# Changing an Antibody Against an RNA-Binding Protein, One Round at a Time

The target is an RNA-binding protein from the Terrabacteria group.

Target sequence: MINFKLETEYIELNKLLKVTQICSSGGIANHLITDKLVRVDGEIETRKRCKIRSGQRVTYKNKSILVE

Starting antibody, heavy chain (HC) then light chain (LC), each numbered sequentially from its first residue: VH: EVQLVESGGGLVQPGGSLRLSCAASGLTDSNFAMRWVRQAPGKGLEWVSLIRPLGTTYYADSVKGRFIISRHNSKNILYLQMNSLRAEDTAVYFCARPLDEGNSLVWGQGTAVTVSA VL: DIQLTQSPSFLSASVGDRVTITCRASQGIDSQLAWYQQKPGRAPKLLIYAADSLQSGVPSRFSGSGSGTVFTLTISSLQPEDFATYYCQQKDDGSWTFGQGTKLEIK

In silico complex, binder last:
């Protein structure tokens, strides 16, 4: 479980994966998202720049991010 | 096997209240968003409300201010408190939550609410 | 708000027919569209997610396509158990929007 404290209204999904070090680059994050490997609140999300807000949970394989 | 069972539906007069429950069974956790969806007789599906894992709530405009979604995480129960009921709230109410497989959802069987004088 | 419009609203077909149902979104939704099947008295069943991904356990005669604003559900050879109502669905910032439905009836 990764806890990420959101300092703004939202963060884009691809940036979230990068800053939490699930991905080493934005390009890799974009590929994971468009390949239907990333979930937001339990549902597959394919929009690379999907806005993630406080209270949401992002999942990739066995890794989970709680956005606070 | 996660299963959802709704209850609490019934006949109620306009202006009345009902509280729906959705009990989850099987191996489950509280890390998923949960939703209420309704379907009026002979009509399509309509999303009603969402509660996220940390308690943030969202409502369809048609129910905002009248319905309150909540959850009891340790009991795995989702609630919908429906106040100031109107004839147009007559529907079968389903609860739903995602599974982490594909884009799978678990739906309950539905509980019927009839709002009639 | 994003609206989803299905066509046709009603479809009469025979077992073995190829059937296509269209869903049009009022704005671009990329590939963020799902298809559900619902039989009377039952909860909806997910068939297709993310426009073209077949849900586990769904027969391969079902397929989805499209992106942006126009999406289709195809049943390549209609079976008796496929007579149902079909809904397209998208999500936006937590909410769900459903199409008005397409009722597929036996001819």
């Amino acid at each position: 479980m990764i806890n990420f404290k959101l300092e703004t209204e939202y963060i884009e999904l691809n940036k979230l994966l990068k800053v939490t070090q699930i991905c080493s680059s934005g390009g890799i994050a974009n590929h994971l998202i468009t390949d239907k490997l990333v979930r937001v609140d339990g549902e597959i999300e394919t929009r690379k720049r999907c806005k993630i807000r406080s209270g949401q949970r992002v999942t990739y394989k066995n890794k989970s991010i709680l956005v606070e | 096997e996660v299963q959802l069972v709704e209850s609490g539906g019934g006949l109620v007069q306009p202006g009345g209240s009902l509280r729906l429950s959705c009990a989850a069974s099987g191996l489950t956790d509280s890390n998923f968003a949960m939703r209420w969806v309704r379907q009026a007789p002979g009509k399509g599906l309509e999303w009603v409300s969402l509660i996220r894992p940390l308690g943030t709530t969202y409502y369809a405009d048609s129910v905002k201010g009248r319905f309150i979604i909540s959850r009891h995480n340790s009991k795995n129960i989702l609630y919908l408190q429906m106040n100031s009921l109107r004839a147009e709230d007559t529907a079968v109410y389903f609860c739903a939550r995602p599974l982490d497989e594909g884009n799978s959802l678990v739906w309950g069987q539905g509980t019927a609410v009839t709002v009639s004088a | 708000d994003i609206q989803l419009t299905q066509s046709p609203s009603f479809l009469s077909a025979s077992v073995g027919d190829r059937v296509t149902i269209t869903c049009r979104a009022s704005q671009g939704i990329d590939s963020q569209l799902a298809w559900y099947q619902q039989k009377p008295g039952r909860a909806p069943k997910l068939l297709i997610y993310a426009a073209d991904s077949l849900q586990s356990g769904v027969p391969s005669r079902f397929s989805g396509s499209g992106s942006g604003t126009v999406f289709t559900l195809t049943i390549s050879s209609l079976q008796p158990e496929d007579f149902a109502t079909y809904y397209c669905q998208q999500k936006d910032d937590g909410s769900w929007t459903f199409g008005q439905g397409t009722k597929l009836e036996i001819k």

Every structure and every binding outcome described here was computed, not measured, so read each effect as a prediction.

## 1. HC Leu54 to Phe, with LC Ala50 to Tyr

Two changes were made together in the starting antibody, the first parent sequence: HC Leu54 to Phe in CDR-H2 and LC Ala50 to Tyr in CDR-L2. The pair ranked far worse, so the parent sequence stayed. Leu54 had rested against target Gly55 and Leu66, while Ala50 touched target Lys36 and hydrogen-bonded to it through its backbone. Neither new side chain could be placed reliably. Both are much larger than what they replaced, so crowding is a possible reason, but the round cannot say which change did the harm.

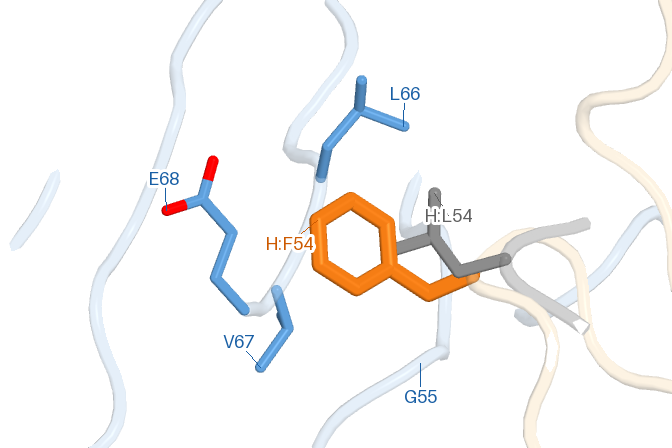
Close-up of HC Leu54 to Phe, with the old side chain in gray, the new one in orange and target residues, including Gly55 and Leu66, in blue. Here and below, any dashes link polar atoms that lie close in one sampled model; the text goes by what most predictions agree on, which may be fewer bonds.

## 2. HC Arg52 to Lys, with HC Glu101 to Met

HC Arg52 to Lys, in CDR-H2, was paired with HC Glu101 to Met, in CDR-H3. Predicted binding was weaker, and the parent sequence was kept. Arg52 had formed a salt bridge with target Asp41 and lain against target Gln56; Glu101 had only a slight contact with target Arg39. The model gave no dependable position for either replacement. Lys keeps the positive charge, so lost charge at 52 does not account for the result. Met does remove a negative charge near Arg39, which may have contributed, but the two effects cannot be separated.

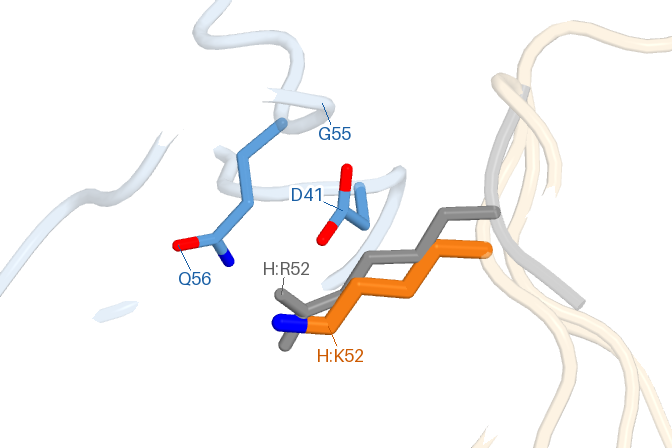
Close-up of HC Arg52 to Lys, with target Asp41, Gly55 and Gln56.

## 3. HC Leu54 to Ile

This round returned to CDR-H2 with a single change, HC Leu54 to Ile. It scored about level with the parent sequence, which was not replaced. Ile54 still touched target Gly55, and met target Ser54 instead of Leu66. Elsewhere, HC Phe32 gained contact with target Asp41, while HC Pro98 lost its contacts with target Gly42 and Glu43. Leu and Ile are both hydrophobic and the same size, which probably explains why so little changed.

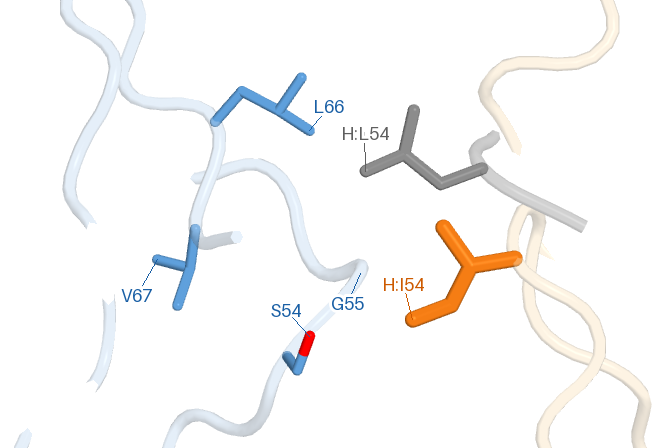
Close-up of HC Leu54 to Ile, with target Ser54, Gly55, Leu66 and Val67.

## 4. HC Arg35 to His

In CDR-H1, HC Arg35 was changed to His. Predicted affinity hardly moved, and the parent sequence stayed in place. Arg35 had paired its positive charge with target Glu43; His35 held no steady contact with the target. HC Leu54 also lost its contact with target Leu66, but a new salt bridge appeared between HC Asp29 and target Arg57. That gain may have offset the losses.

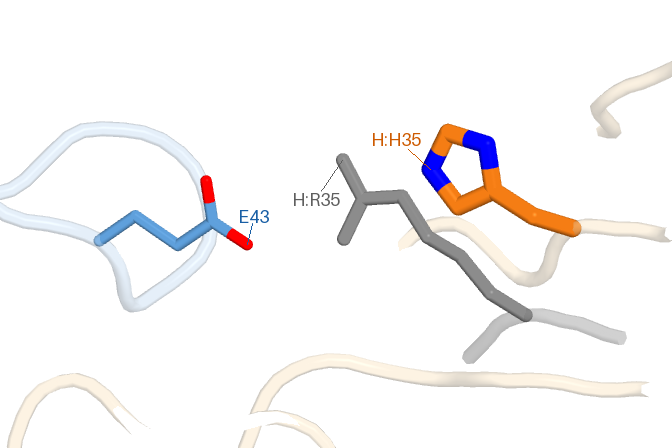
Close-up of HC Arg35 to His, with target Glu43.

## 5. HC Leu105 to Ala

HC Leu105 to Ala shortened a side chain near the end of CDR-H3. The variant ranked about the same, so it was not carried forward. Leu105 had made only a marginal contact with target Glu43, and Ala105 made no steady one. New salt bridges joined HC Asp29 to target Arg57 and LC Lys91 to target Glu45, yet the ranking did not rise. Leu105 probably contributed little directly to begin with.

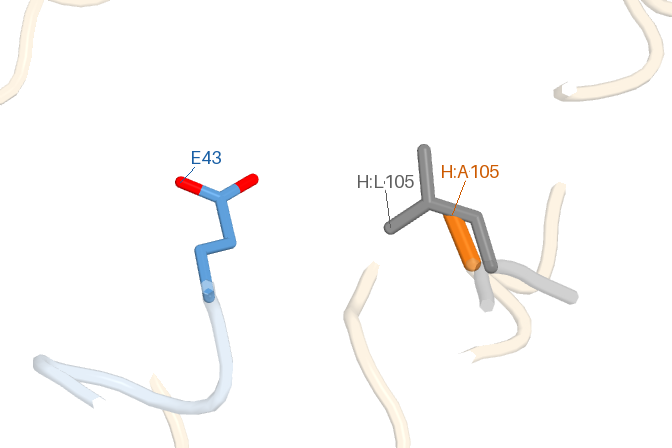
Close-up of HC Leu105 to Ala, with target Glu43.

## 6. HC Leu54 to His, with LC Ala50 to Asp

The two positions from the first round changed again, now as HC Leu54 to His and LC Ala50 to Asp. The double variant scored far below the parent sequence, which remained the best. Neither new residue had a trustworthy placement. His is more polar than Leu and may suit the surface beside target Leu66 less well. Asp50 is harder to fault on charge, since target Lys36 is positive. Again, the blame cannot be divided.

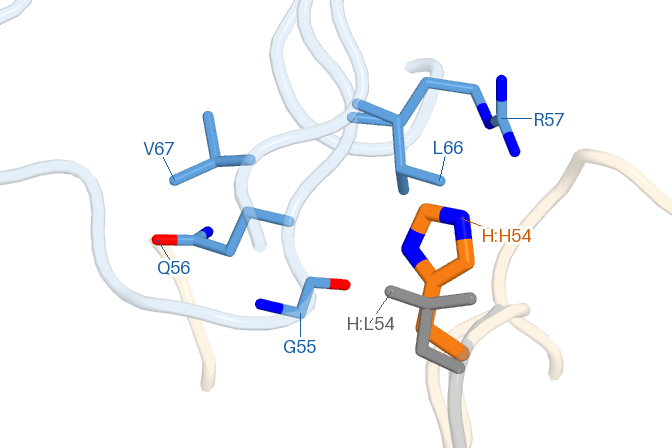
HC Leu54 to His laid onto the earlier design's pose, with target Gly55, Gln56, Arg57, Leu66 and Val67.

## 7. HC Asn31 to Ser

HC Asn31 to Ser traded one small polar residue for another in CDR-H1. The outcome was near parity, leaving the parent sequence unchanged. Asn31 had touched target Arg57 and hydrogen-bonded to it through both side chain and backbone. Ser31 kept the contact and a side-chain hydrogen bond, but not the backbone one. HC Asp29 gained a salt bridge with Arg57, while HC Asn103 lost its contact with target Ile44. The similar polarity of Asn and Ser fits the small effect.

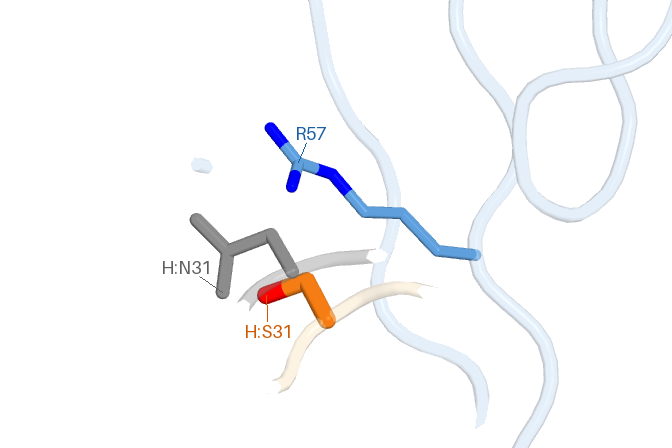
Close-up of HC Asn31 to Ser, with target Arg57.

## 8. LC Asp30 to Lys, with LC Trp96 to Arg

Two light-chain changes came together: LC Asp30 to Lys in CDR-L1 and LC Trp96 to Arg in CDR-L3. Predicted binding was stronger, and the double variant became the new parent sequence. Asp30 had lain against target Arg47, whereas Lys30 held no steady contact. Trp96 had scarcely met target Glu43; Arg96 formed a salt bridge with it. There were costs, as LC Lys91 lost its own salt bridge with Glu43 and LC Asp52 lost one with target Lys36. The new pairing of opposite charges at 96 is a plausible source of the gain, but neither change was tested alone.

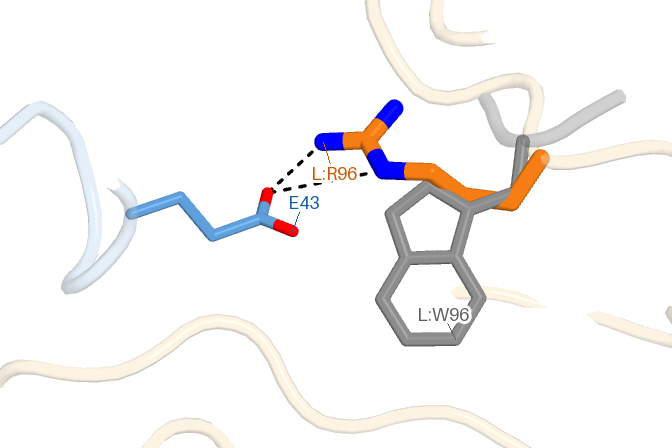
Close-up of LC Trp96 to Arg, with target Glu43.

## 9. HC Arg52 to Thr

Position 52 of CDR-H2 came up again, this time alone, as HC Arg52 to Thr. The variant ranked far better and became the parent sequence. Arg52 had a salt bridge with target Asp41 and a hydrogen bond to target Gln56. Thr52 gave up both and used its side chain to hydrogen-bond to the backbone of target Gly55. Its neighbors gained contacts too: HC Pro53 touched target Arg57, HC Leu54 made a backbone-to-backbone hydrogen bond with Gly55, and the HC Thr56 side chain bonded to the backbone of target Ser54. A small polar residue may let this loop sit closer to the target than a long charged one did.

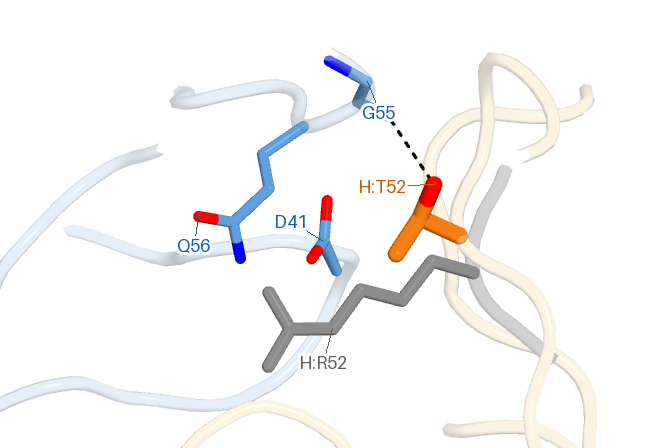
Close-up of HC Arg52 to Thr, with target Asp41, Gly55 and Gln56.

## 10. LC Asp93 to Asn

LC Asp93 to Asn, in CDR-L3, removed a negative charge while barely altering size. Predicted affinity fell, and the parent sequence was retained. Asp93 had formed a salt bridge with target Arg53; Asn93 still reached that residue, but only through a hydrogen bond. The lost charge attraction is the likely reason.

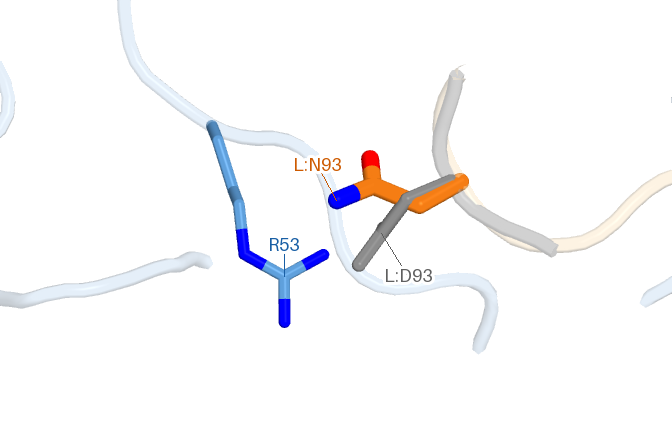
Close-up of LC Asp93 to Asn, with target Arg53.

## 11. LC Tyr49 to Asp

LC Tyr49, a framework residue beside CDR-L2, was changed to Asp. The result ranked far worse than the parent sequence, which was kept. Tyr49 had lain against target Lys36 and Ile44, whereas Asp49 could not be placed with confidence. Asp lacks the broad aromatic surface that Tyr offered to Ile44, and that loss probably outweighed any attraction to Lys36.

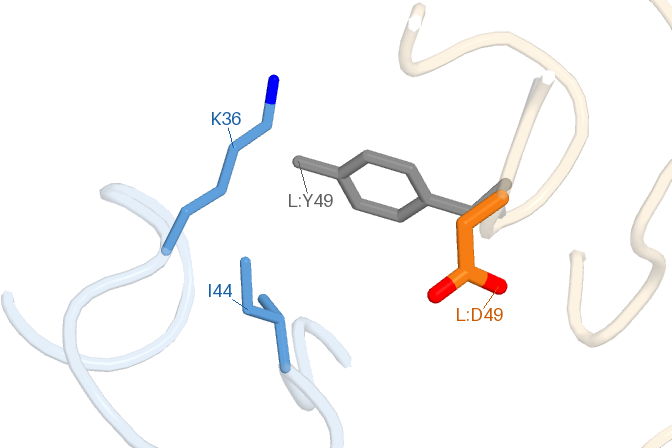
LC Tyr49 to Asp laid onto the earlier design's pose, with target Lys36 and Ile44.

## 12. HC Gly55 to Ala, with HC Leu99 to Ile

HC Gly55 to Ala in CDR-H2 was combined with HC Leu99 to Ile in CDR-H3. Together they scored much as the parent sequence did, and it was not replaced. HC residue 55 made only a glancing contact with target Gly55 before and after. Leu99 had been loosely placed near target Arg39 and Gly42, and Ile99 had no steady contact. HC Phe32 gained contact with Gly42, while HC Asp100 lost a backbone hydrogen bond to Arg39. Both substitutions are modest in size and keep the residues nonpolar, in keeping with the flat result.

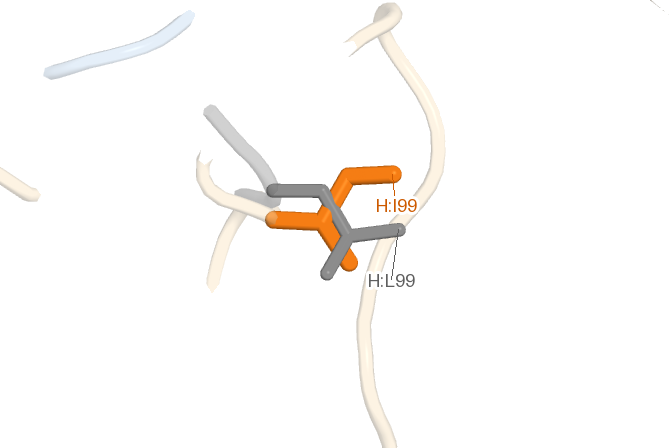
Close-up of HC Leu99 to Ile, with no target residue near enough to be drawn.

## 13. HC Asn31 to Leu

At position 31 of CDR-H1, HC Asn31 to Leu replaced a polar side chain with a hydrophobic one. It ranked better and became the parent sequence. Leu31 lost the side-chain hydrogen bond to target Arg57, but lay against that residue and bonded to it through its backbone. HC Asp29 formed a salt bridge with Arg57, and HC Phe32 met target Gly42. Several contacts disappeared, including HC Leu54 with target Leu66 and HC Pro98 with target Glu43. Leu may gain from hydrophobic contact with the carbon-rich part of the Arg57 side chain, though the contact changes are too mixed to settle it.

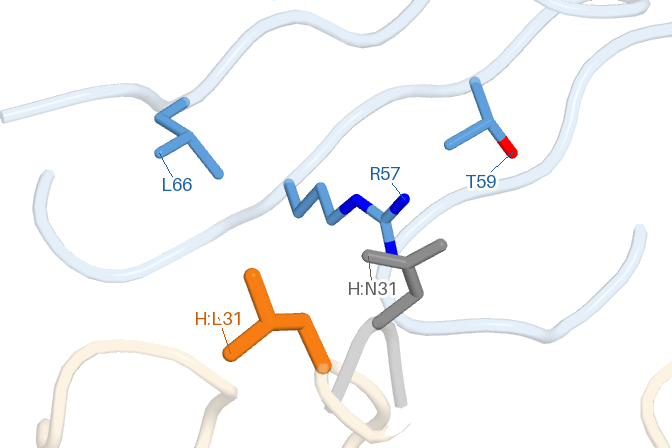
Close-up of HC Asn31 to Leu, with target Arg57, Thr59 and Leu66.

## 14. HC Thr52 to Asp

HC Thr52 to Asp put a negative charge into CDR-H2. Predicted binding was far weaker, so Thr52 stayed in the parent sequence. Thr52 had hydrogen-bonded to the backbone of target Gly55; Asp52 had no reliable placement. Target Asp41 lies nearby and is also negative, so repulsion between like charges is a likely cause.

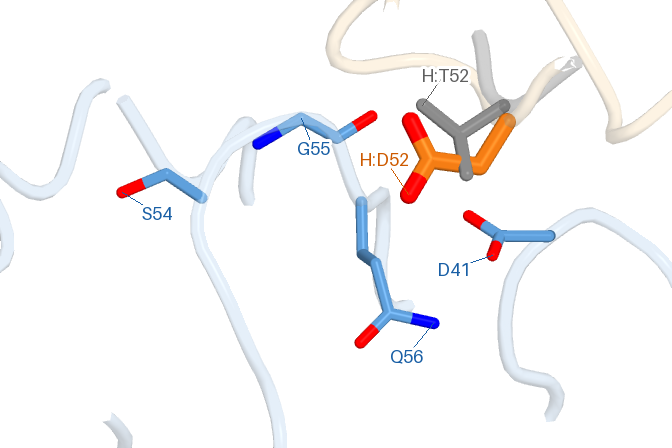
HC Thr52 to Asp laid onto the earlier design's pose, with target Asp41, Ser54, Gly55 and Gln56.

## 15. HC Ala33 to Leu, with HC Tyr58 to His

HC Ala33 to Leu in CDR-H1 was joined by HC Tyr58 to His in CDR-H2. The pair scored below the parent sequence, which stood. Leu33 kept Ala33's contact and backbone hydrogen bond with target Asp41. Tyr58 had grazed target Arg53, and His58 had no steady contact. The clearer losses were in the light chain, where the salt bridges from Lys91 to target Glu45 and from Asp93 to target Arg53 were gone. Losing those charge pairs fits the decline, but which change disturbed them is unknown.

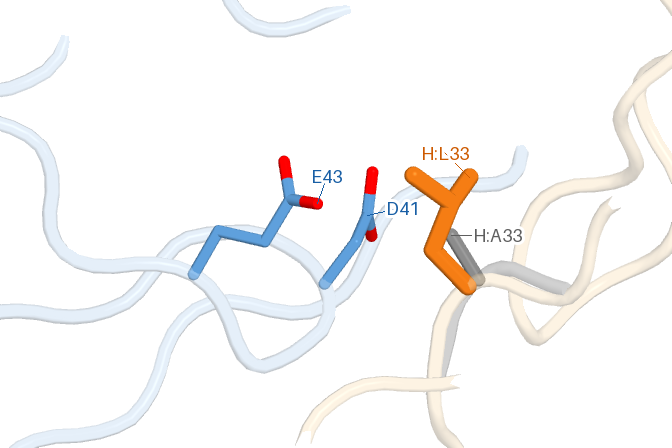
Close-up of HC Ala33 to Leu, with target Asp41 and Glu43.

## 16. LC Lys91 to His

LC Lys91 to His altered a central residue of CDR-L3. The variant ranked far worse, and the parent sequence was kept. Lys91 had formed salt bridges with target Glu43 and Glu45, despite sitting close to the like charge of target Arg47. His91 could not be positioned confidently. His is mostly uncharged at neutral pH, so weaker attraction to the two Glu residues is the probable reason.

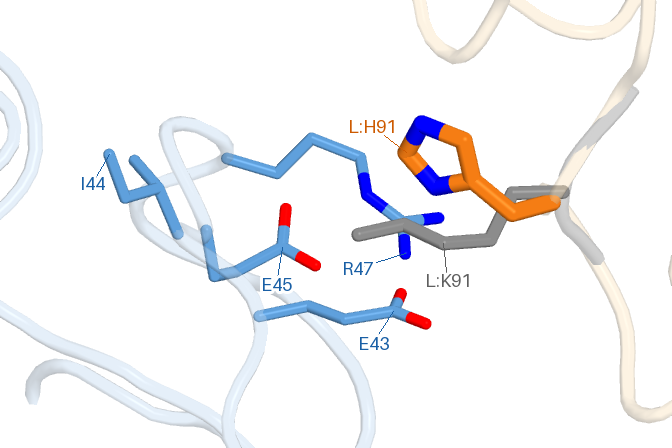
LC Lys91 to His laid onto the earlier design's pose, with target Glu43, Ile44, Glu45 and Arg47.

## The best design and what this target wants

The overall best was the sequence from round 13, carrying LC Asp30 to Lys, LC Trp96 to Arg, HC Arg52 to Thr and HC Asn31 to Leu. It ranked far better than the starting antibody.

Final sequence: VH: EVQLVESGGGLVQPGGSLRLSCAASGLTDSLFAMRWVRQAPGKGLEWVSLITPLGTTYYADSVKGRFIISRHNSKNILYLQMNSLRAEDTAVYFCARPLDEGNSLVWGQGTAVTVSA VL: DIQLTQSPSFLSASVGDRVTITCRASQGIKSQLAWYQQKPGRAPKLLIYAADSLQSGVPSRFSGSGSGTVFTLTISSLQPEDFATYYCQQKDDGSRTFGQGTKLEIK

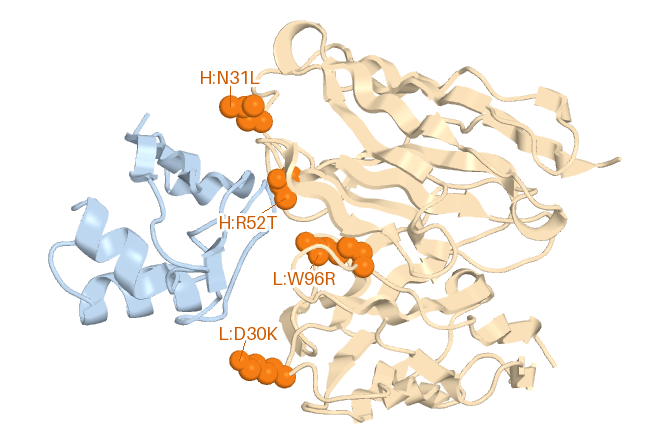
The whole final complex, with the target in pale blue, the binder in pale orange and the side chains that differ from the start as orange spheres.

The predictions favor matching charge locally, because this surface places acidic and basic residues side by side. In the light chain, they favor a fully positive Lys91 facing target Glu43 and Glu45, and a negative Asp93 facing target Arg53. Arg96 looks useful beside Glu43, though it was tested only together with Lys30. Tyr49 should stay aromatic against target Lys36 and Ile44; Asp there was strongly disfavored.

In the heavy chain, position 52 favors small, polar Thr near the backbone of target Gly55. Asp should be avoided there, and Arg ranked well below Thr. At 31, Leu was favored against target Arg57, while Asn and Ser were about equal. Position 54 accepts Leu or Ile; Phe and His appeared only in pairs that ranked far worse, so caution is sensible but the cause is unproven. The same doubt covers Leu33 and His58.

Contact alone is a poor guide to importance: HC Arg35 lost a salt bridge with little predicted effect. HC Leu105 also tolerated change, as did HC Gly55 and Leu99 when altered together.